# Substitutions in a minibinder against a GCN5-related N-acetyltransferase

A tryptophan on a β-strand was the landmark of the site examined here, on a GCN5-related N-acetyltransferase from *Mucilaginibacter*. The surrounding surface mixed hydrophobic side chains with acidic ones, and the binder facing it was a helical protein of 68 residues. All structures and binding effects described below were predicted by computation, not measured.

Target sequence: MLNLNFIIFPELFTERLVLRELNADDAQQVHLLRSNEEVNQFIDRIPSSGIEDALAHINKIDEYVKNKQSVNWAIALKGNPELIGGICFWNFDEANSTIELGYELLPEYHHKGIMTEAIHAAIQFGFEQIKAETITAFPSANNIKSVGILEKIGFKLDDGLYANTHDGIDDMLTYILKPDMLVSKGK

Starting binder sequence: MELMSREEFERKARELLEKARKEDPEFADKMEARVQDILAAGLGDEELAKAYRFLETRFARFLWYRNT

Folding the sequences together gives this model.
């Protein structure tokens, strides 16, 4: 059974990061993130056109969080309040104790292990505090960076489902993680 | 382990398509084409369960991106 009853928003802390609640002061950075062509490359959404779109998004996310339909974090570096990305759980499946992972990061912070660090903290929270039995992720097959991160962490491709058309919907992969599938960190 | 018979898949996929069509007929047409491909593939019960979960997730993502 999923535990989604948090009295205080569950902030997470890592070596370099604070994963915190979004708020209206994030609007500029949310706009930068959601208007960025590289970030949007594998996300089928209308890019943010300005601060107004970003505020509307923040308000919608707040609504989903209050309704226990998502847990959504802004990613920030320690000592700097500026949002640099986002990570969330959503699409909750109570019957199967399953939650879906979503994440994005401003390109200037790529290739520094930041996304991997944030995901490790989020999946630990998902298994230990949310009590999920399964965490899923559905990257585009063409999103090589995302696929690589998921596999390095220990997600396994669930290949029993094939999409074989050319309309773009078919390139979504199903990745699954259970607690016993985590990859040991080497030296 | 989740299992889904062909008959159960057809019923649940039809329900999902009805919901999708109310939201966006064009997206629903794409989903319906996918449902037909799945039915033609001759999948077993475990594979049909995974196929249904994929369809459900695609619809959930469509709504998520549309609404957020």

The binder initially engaged the site mainly through its third helix, which lay across that tryptophan, Trp90, and reached the target's Asp158 with Lys50 and Arg53. Each variant was built on and compared with the working design, the most favorable sequence up to that point.

## F54G and A60L

In the binder's third helix, Phe54 rested against the target's Leu161 and Met172, and Ala60 against Trp90. Replacing them with glycine and leucine was predicted to impair binding, and no reliable bound arrangement emerged. Glycine removes a hydrophobic ring and tends to weaken helices, while leucine needs more room than alanine, so either could have been responsible.

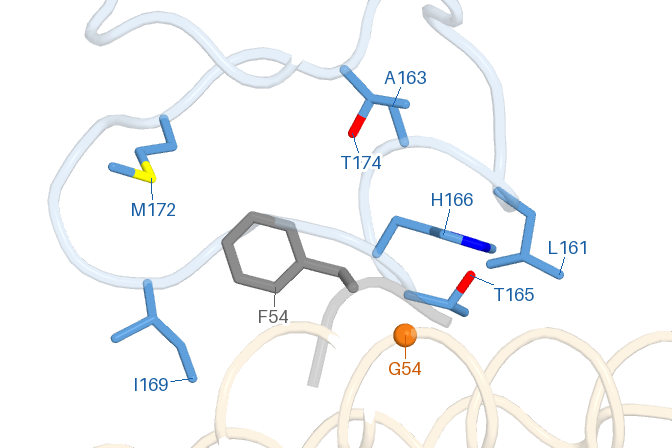
Close-up of F54G, with the old side chain in gray, the new residue in orange and target residues, including Leu161 and Met172, in blue. Here and below, any dashes link polar atoms that lie close in one sampled model; the description keeps to bonds found in a majority of the models.

## A51E and R58N

On the same helix, Ala51 grazed the target's Leu161 and Arg58 lay against Met172. With glutamate and asparagine in their places, the modelled interaction got weaker and the binder's position became uncertain. An added acid and a lost positive charge may both have been unwelcome on this acidic stretch of the target.

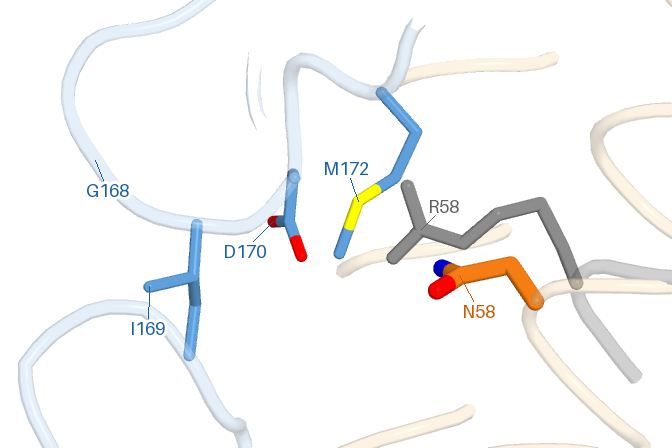
R58N beside the target's Ile169, Asp170 and Met172.

## E2R and R61H

Glu2, at the binder's N-terminus, brushed the target's Asn96. Arg61, in the third helix, touched Trp90 and Met172 and formed a salt bridge with Glu100. Changing them to arginine and histidine was predicted to boost binding greatly, and this variant became the working design.

Arg2 made no lasting contact, whereas His61 sat against the target's Trp90, Glu100 and Phe138 and hydrogen-bonded to Glu100. A compact ring with polar nitrogens plausibly suited both the aromatic neighbors and the carboxylate, although this pair alone could not assign the credit.

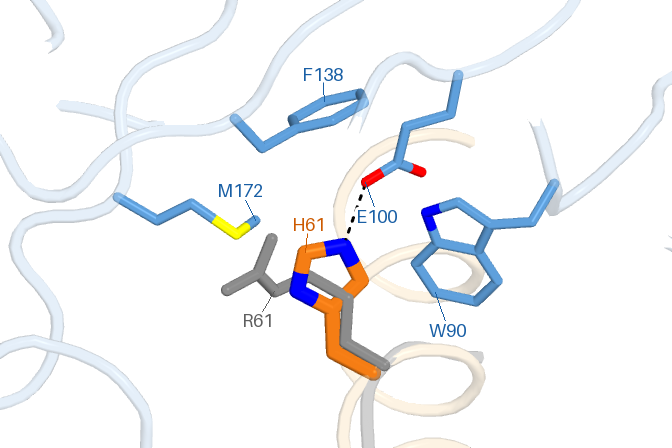
R61H among the target's Trp90, Glu100, Phe138 and Met172.

## H61R and Y65R

Arginine replaced both His61, with its hydrogen bond to the target's Glu100, and Tyr65, which lay one helical turn away along the target's Ile43, Asp44 and Arg45. The combination was predicted to be very harmful and gave no dependable model of the complex. Losing the histidine ring may have mattered, as may placing a positive charge near the target's Arg45.

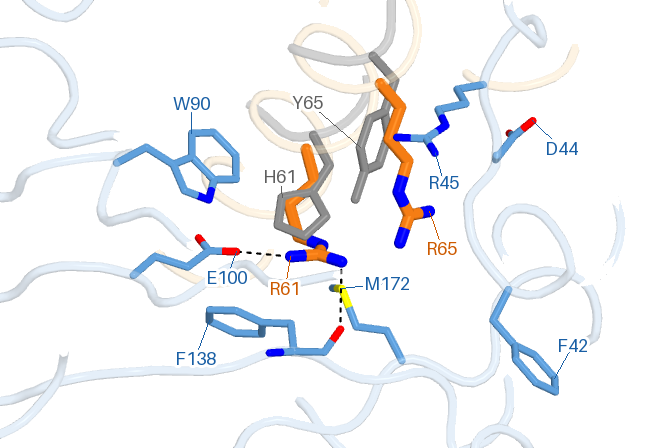
H61R and Y65R, with target residues including Asp44, Arg45, Trp90 and Glu100.

## R2I

The binder's Arg2, which had no stable partner on the target, was changed to isoleucine. The substitution was predicted to be harmless but no improvement, and arginine stayed. Ile2 also remained out of steady contact. Such indifference to side-chain chemistry suggested that His61 had supplied the earlier gain.

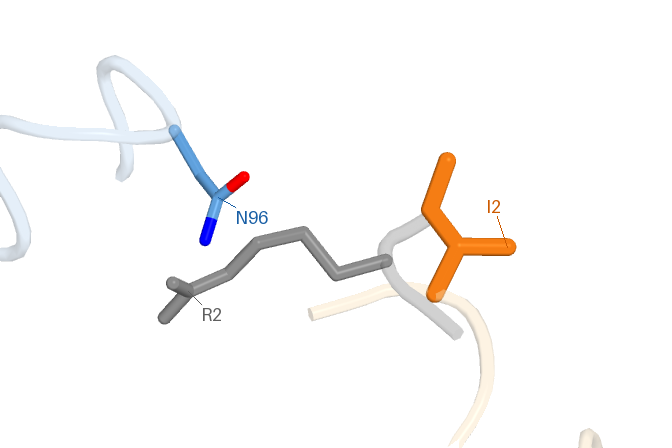
R2I near the target's Asn96.

## R2H and H61M

Histidine replaced the unengaged Arg2, and methionine replaced His61, which touched the target's Trp90, Glu100 and Phe138. The modelled interaction got much weaker, and the binder could not be placed with confidence. Given the tolerance of position 2, methionine was the likelier cause, since it has no ring and cannot donate a side-chain hydrogen bond to Glu100.

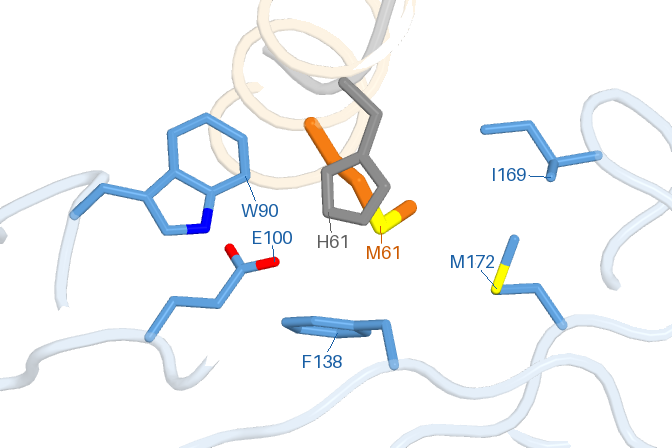
H61M with the target's Trp90, Glu100 and Phe138.

## A60M and T68N

Ala60 now only skimmed the target's Trp90 and Asn91. The binder's last residue, Thr68, made backbone hydrogen bonds with the target's Arg34 and His57 and leaned on its Ile61 and Tyr64. Introducing methionine and asparagine, respectively, was predicted to diminish binding sharply, leaving no trustworthy bound structure. Methionine may have crowded Trp90, or asparagine may have fitted the nonpolar neighbors less well than threonine with its methyl group.

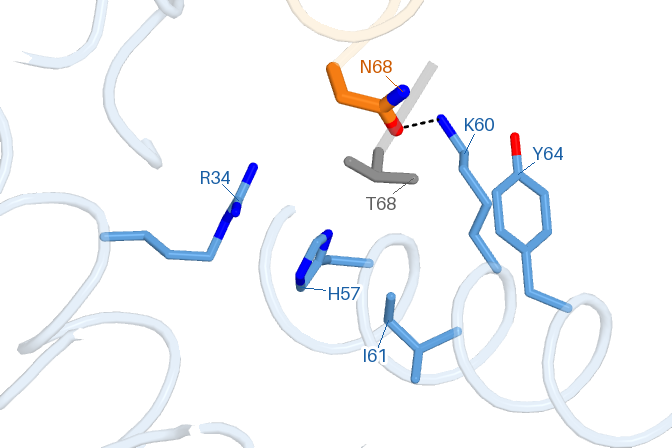
T68N among the target's Arg34, His57, Ile61 and Tyr64.

## Y65F

This substitution removed only the hydroxyl of the binder's Tyr65, which touched the target's Ile43, Asp44 and Arg45. Predicted binding was essentially unchanged, and tyrosine was retained. Phe65 still met Ile43 and Arg45 but no longer Asp44, so the hydroxyl apparently contributed little.

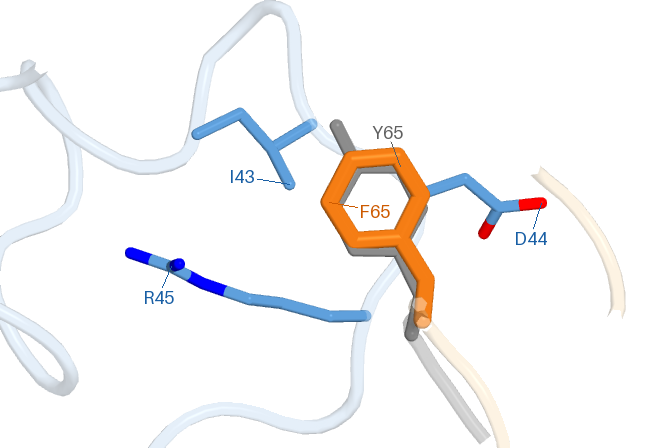
Y65F along the target's Ile43, Asp44 and Arg45.

## H61N

Asparagine alone replaced the binder's His61, which lay against the target's Trp90 and Phe138 and bonded to Glu100. This was predicted to impair binding severely, and no credible binding geometry was found. Asparagine can donate hydrogen bonds but is shorter and not aromatic, implying that polarity needed to come with sufficient reach or packing surface.

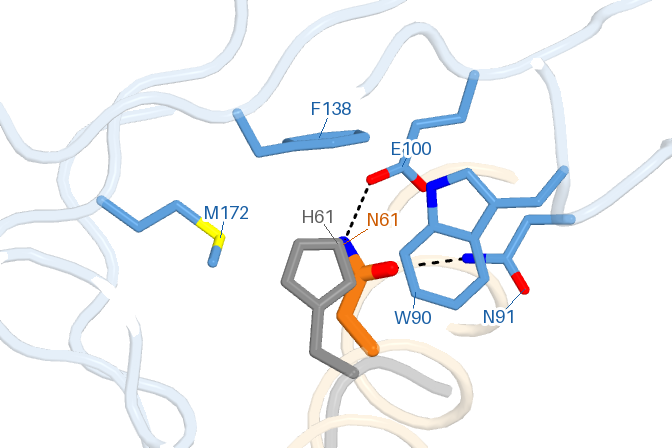
H61N facing the target's Trp90, Glu100 and Phe138.

## R34M and R58Q

The binder's Arg34, in its second helix, touched the target's Thr165, while Arg58 contacted Met172 and now formed a salt bridge with Asp170. Exchanging them for methionine and glutamine was predicted to be harmful. Met34 moved onto Ile169, and Gln58 kept Met172 but lost Asp170. The missing salt bridge was one possible cost, but the two substitutions could not be separated.

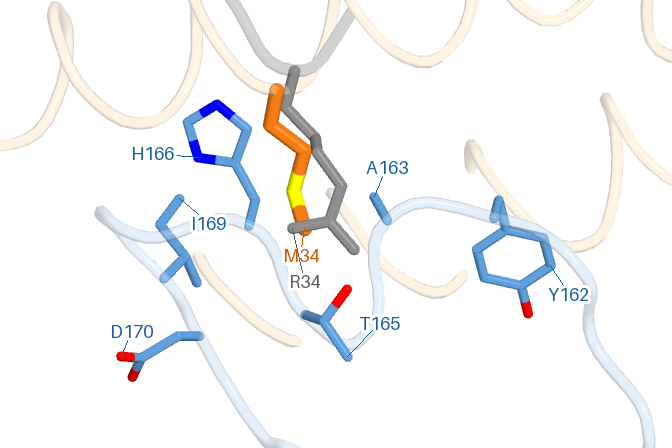
R34M near the target's Thr165, Ile169 and Asp170.

## R34G and Y65N

Here the binder's Arg34, beside the target's Thr165, became glycine, and Tyr65, along the target's Ile43 to Arg45, became asparagine. The pair was predicted to improve binding, and both were carried forward.

Gly34 had no persistent contact, Asn65 touched only Asp44, and the binder's His61 gained Met172. Smaller residues may have let the helix settle differently, but the contacts did not clearly explain the gain or show which substitution produced it.

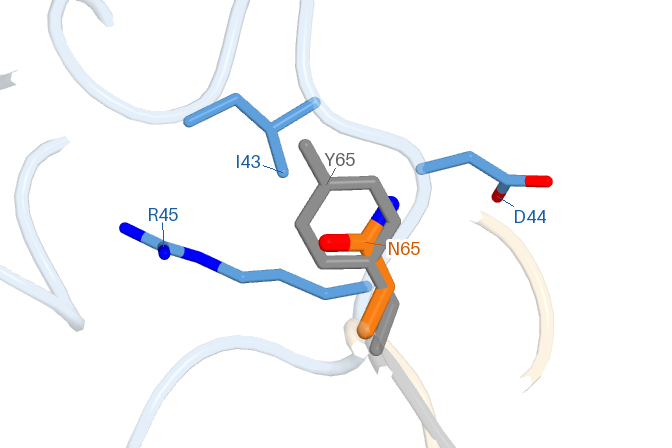
Y65N beside the target's Ile43, Asp44 and Arg45.

## N65D

The binder's Asn65, resting on the target's Asp44, was converted to aspartate, which has a similar shape but a negative charge. The modelled interaction got weaker. Asp65 touched Arg45 as well as Asp44, but formed no salt bridge. Repulsion from Asp44 probably outweighed the extra contact.

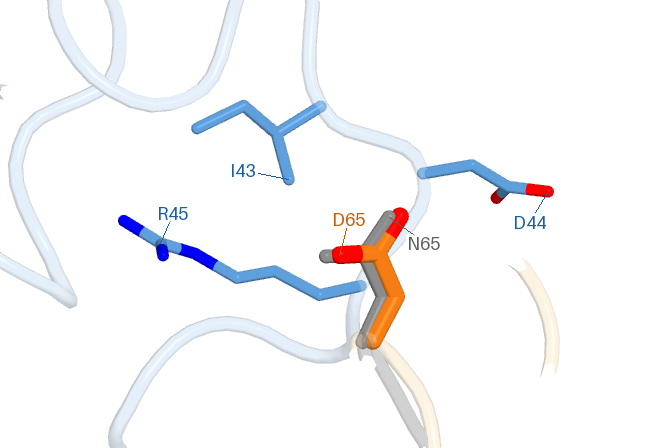
N65D with the target's Ile43, Asp44 and Arg45.

## H61R

His61, now touching the target's Trp90, Glu100 and Met172, was returned to arginine with no accompanying change. The reversal was predicted to diminish binding. Arg61 kept Trp90 and Met172 but lost Glu100 and the hydrogen bond, while the binder's Trp64 picked up the target's Ser70. This isolated the advantage of histidine, whose geometry seemed to matter more than a full positive charge.

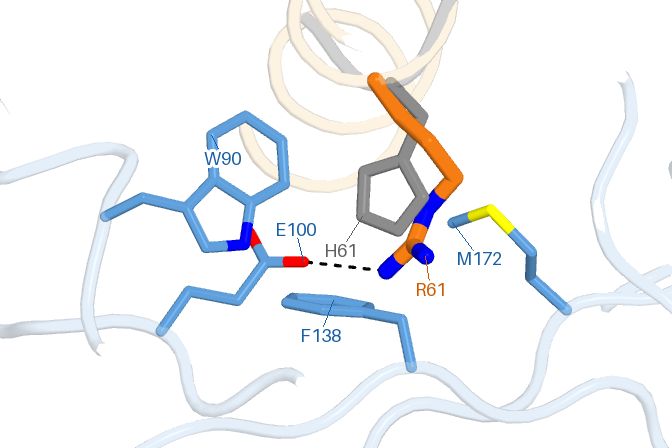
H61R surrounded by the target's Trp90, Glu100, Phe138 and Met172.

## K50I and F54W

In the third helix, Lys50 at this stage only lightly touched the target's Asp158, and Phe54 lay on Met172. Substituting isoleucine and tryptophan was predicted to impair binding. Ile50 had no steady partner, and Trp54 left Met172 for Tyr162, Thr165 and Ile169. The larger ring may have fitted the original niche poorly, or the loss of a positive charge near Asp158 may have been costly.

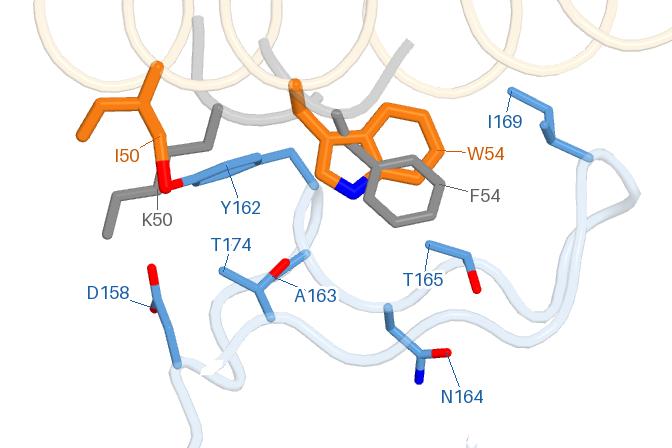
F54W and K50I, with target residues including Asp158, Tyr162, Thr165 and Ile169.

## R58L

Leucine replaced the binder's Arg58, which formed a salt bridge with the target's Asp170 and touched Met172. The substitution was predicted to be helpful and entered the working design.

Leu58 lay against Asp170 without a salt bridge, and His61 lost its contact with Met172, so the contacts offered no obvious explanation. The salt bridge was evidently dispensable. Leucine favors helices and has less flexibility to lose on binding than arginine, which may have helped.

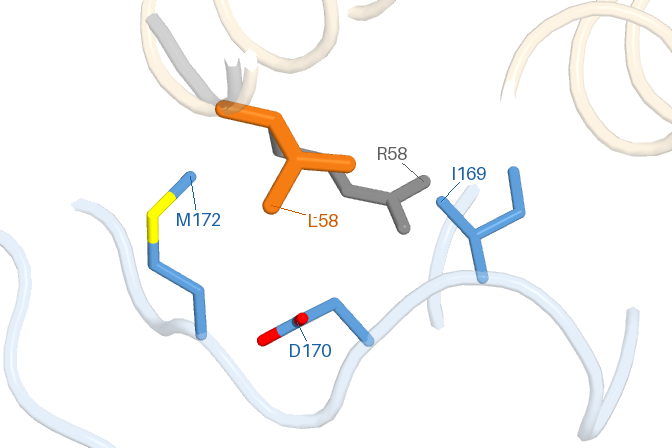
R58L next to the target's Ile169, Asp170 and Met172.

## D37L and A60L

Leucines replaced Asp37, a second-helix residue with no regular target contact, and Ala60, which sat against the target's Trp90. Together they were predicted to diminish binding.

Leu37 reached Ile169, but Leu60 only grazed Trp90 and Asn91. The binder's Leu43 and Glu47 gained contacts along the target's Gly160 to Tyr162, while its Thr57 lost Met172 and its Thr68 lost the target's Ile61 and the hydrogen bond to His57. Bulk at position 60 may have shifted the helix, although it was never tested alone.

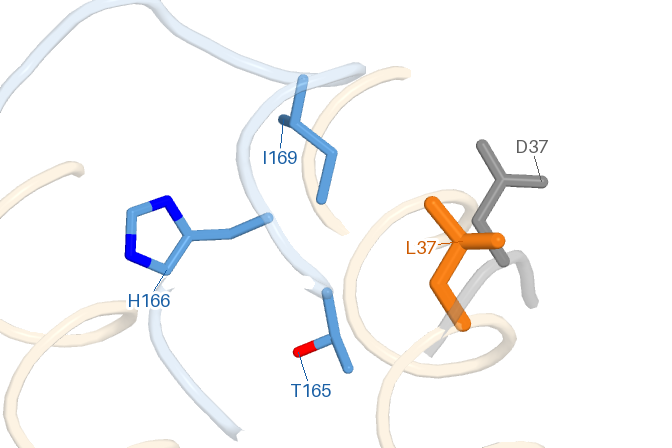
D37L near the target's Thr165, His166 and Ile169.

## The final design

The best design overall carried E2R, R34G, R58L, R61H and Y65N. Its interface was modelled with confidence, and it was predicted to bind far better than the starting sequence.

Final binder sequence: MRLMSREEFERKARELLEKARKEDPEFADKMEAGVQDILAAGLGDEELAKAYRFLETLFAHFLWNRNT

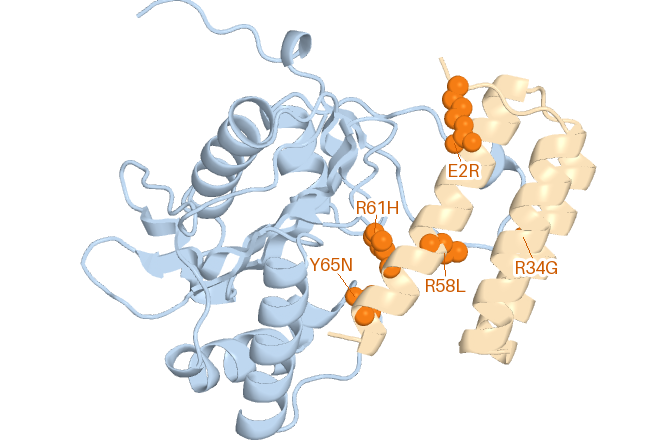
The whole final complex, with the target in pale blue, the binder in pale orange and side chains that differ from the start as orange spheres.

## What the predictions favored

The clearest preference was for histidine at binder position 61, against the target's Trp90 and hydrogen-bonded to Glu100. Arginine served less well, and variants with asparagine or methionine there fared much worse. Beside it, alanine was the safest choice at position 60, since every variant enlarging it lost ground, though always alongside another substitution.

Toward the binder's C-terminus, Trp64 lay against the target's Ile61, Tyr64 and Trp90, and Thr68 supplied backbone hydrogen bonds to the target's Arg34 and His57. At position 65, the predictions favored a neutral side chain and disfavored an acid beside the target's Asp44. Asparagine there was beneficial in combination with glycine at binder position 34.

Farther back along the helix, Phe54 and Thr57 covered the target's Met172, and variants with glycine or tryptophan at 54 did worse. Leucine was preferred to arginine at 58. The binder's Lys50 and Arg53 paired with the target's Asp158, and its Lys30 with Asp170, though none was tested alone. Overall, the predictions favored a closely fitting helix with a polar ring beside Trp90, and gave little reason to add bulk merely to make more contacts.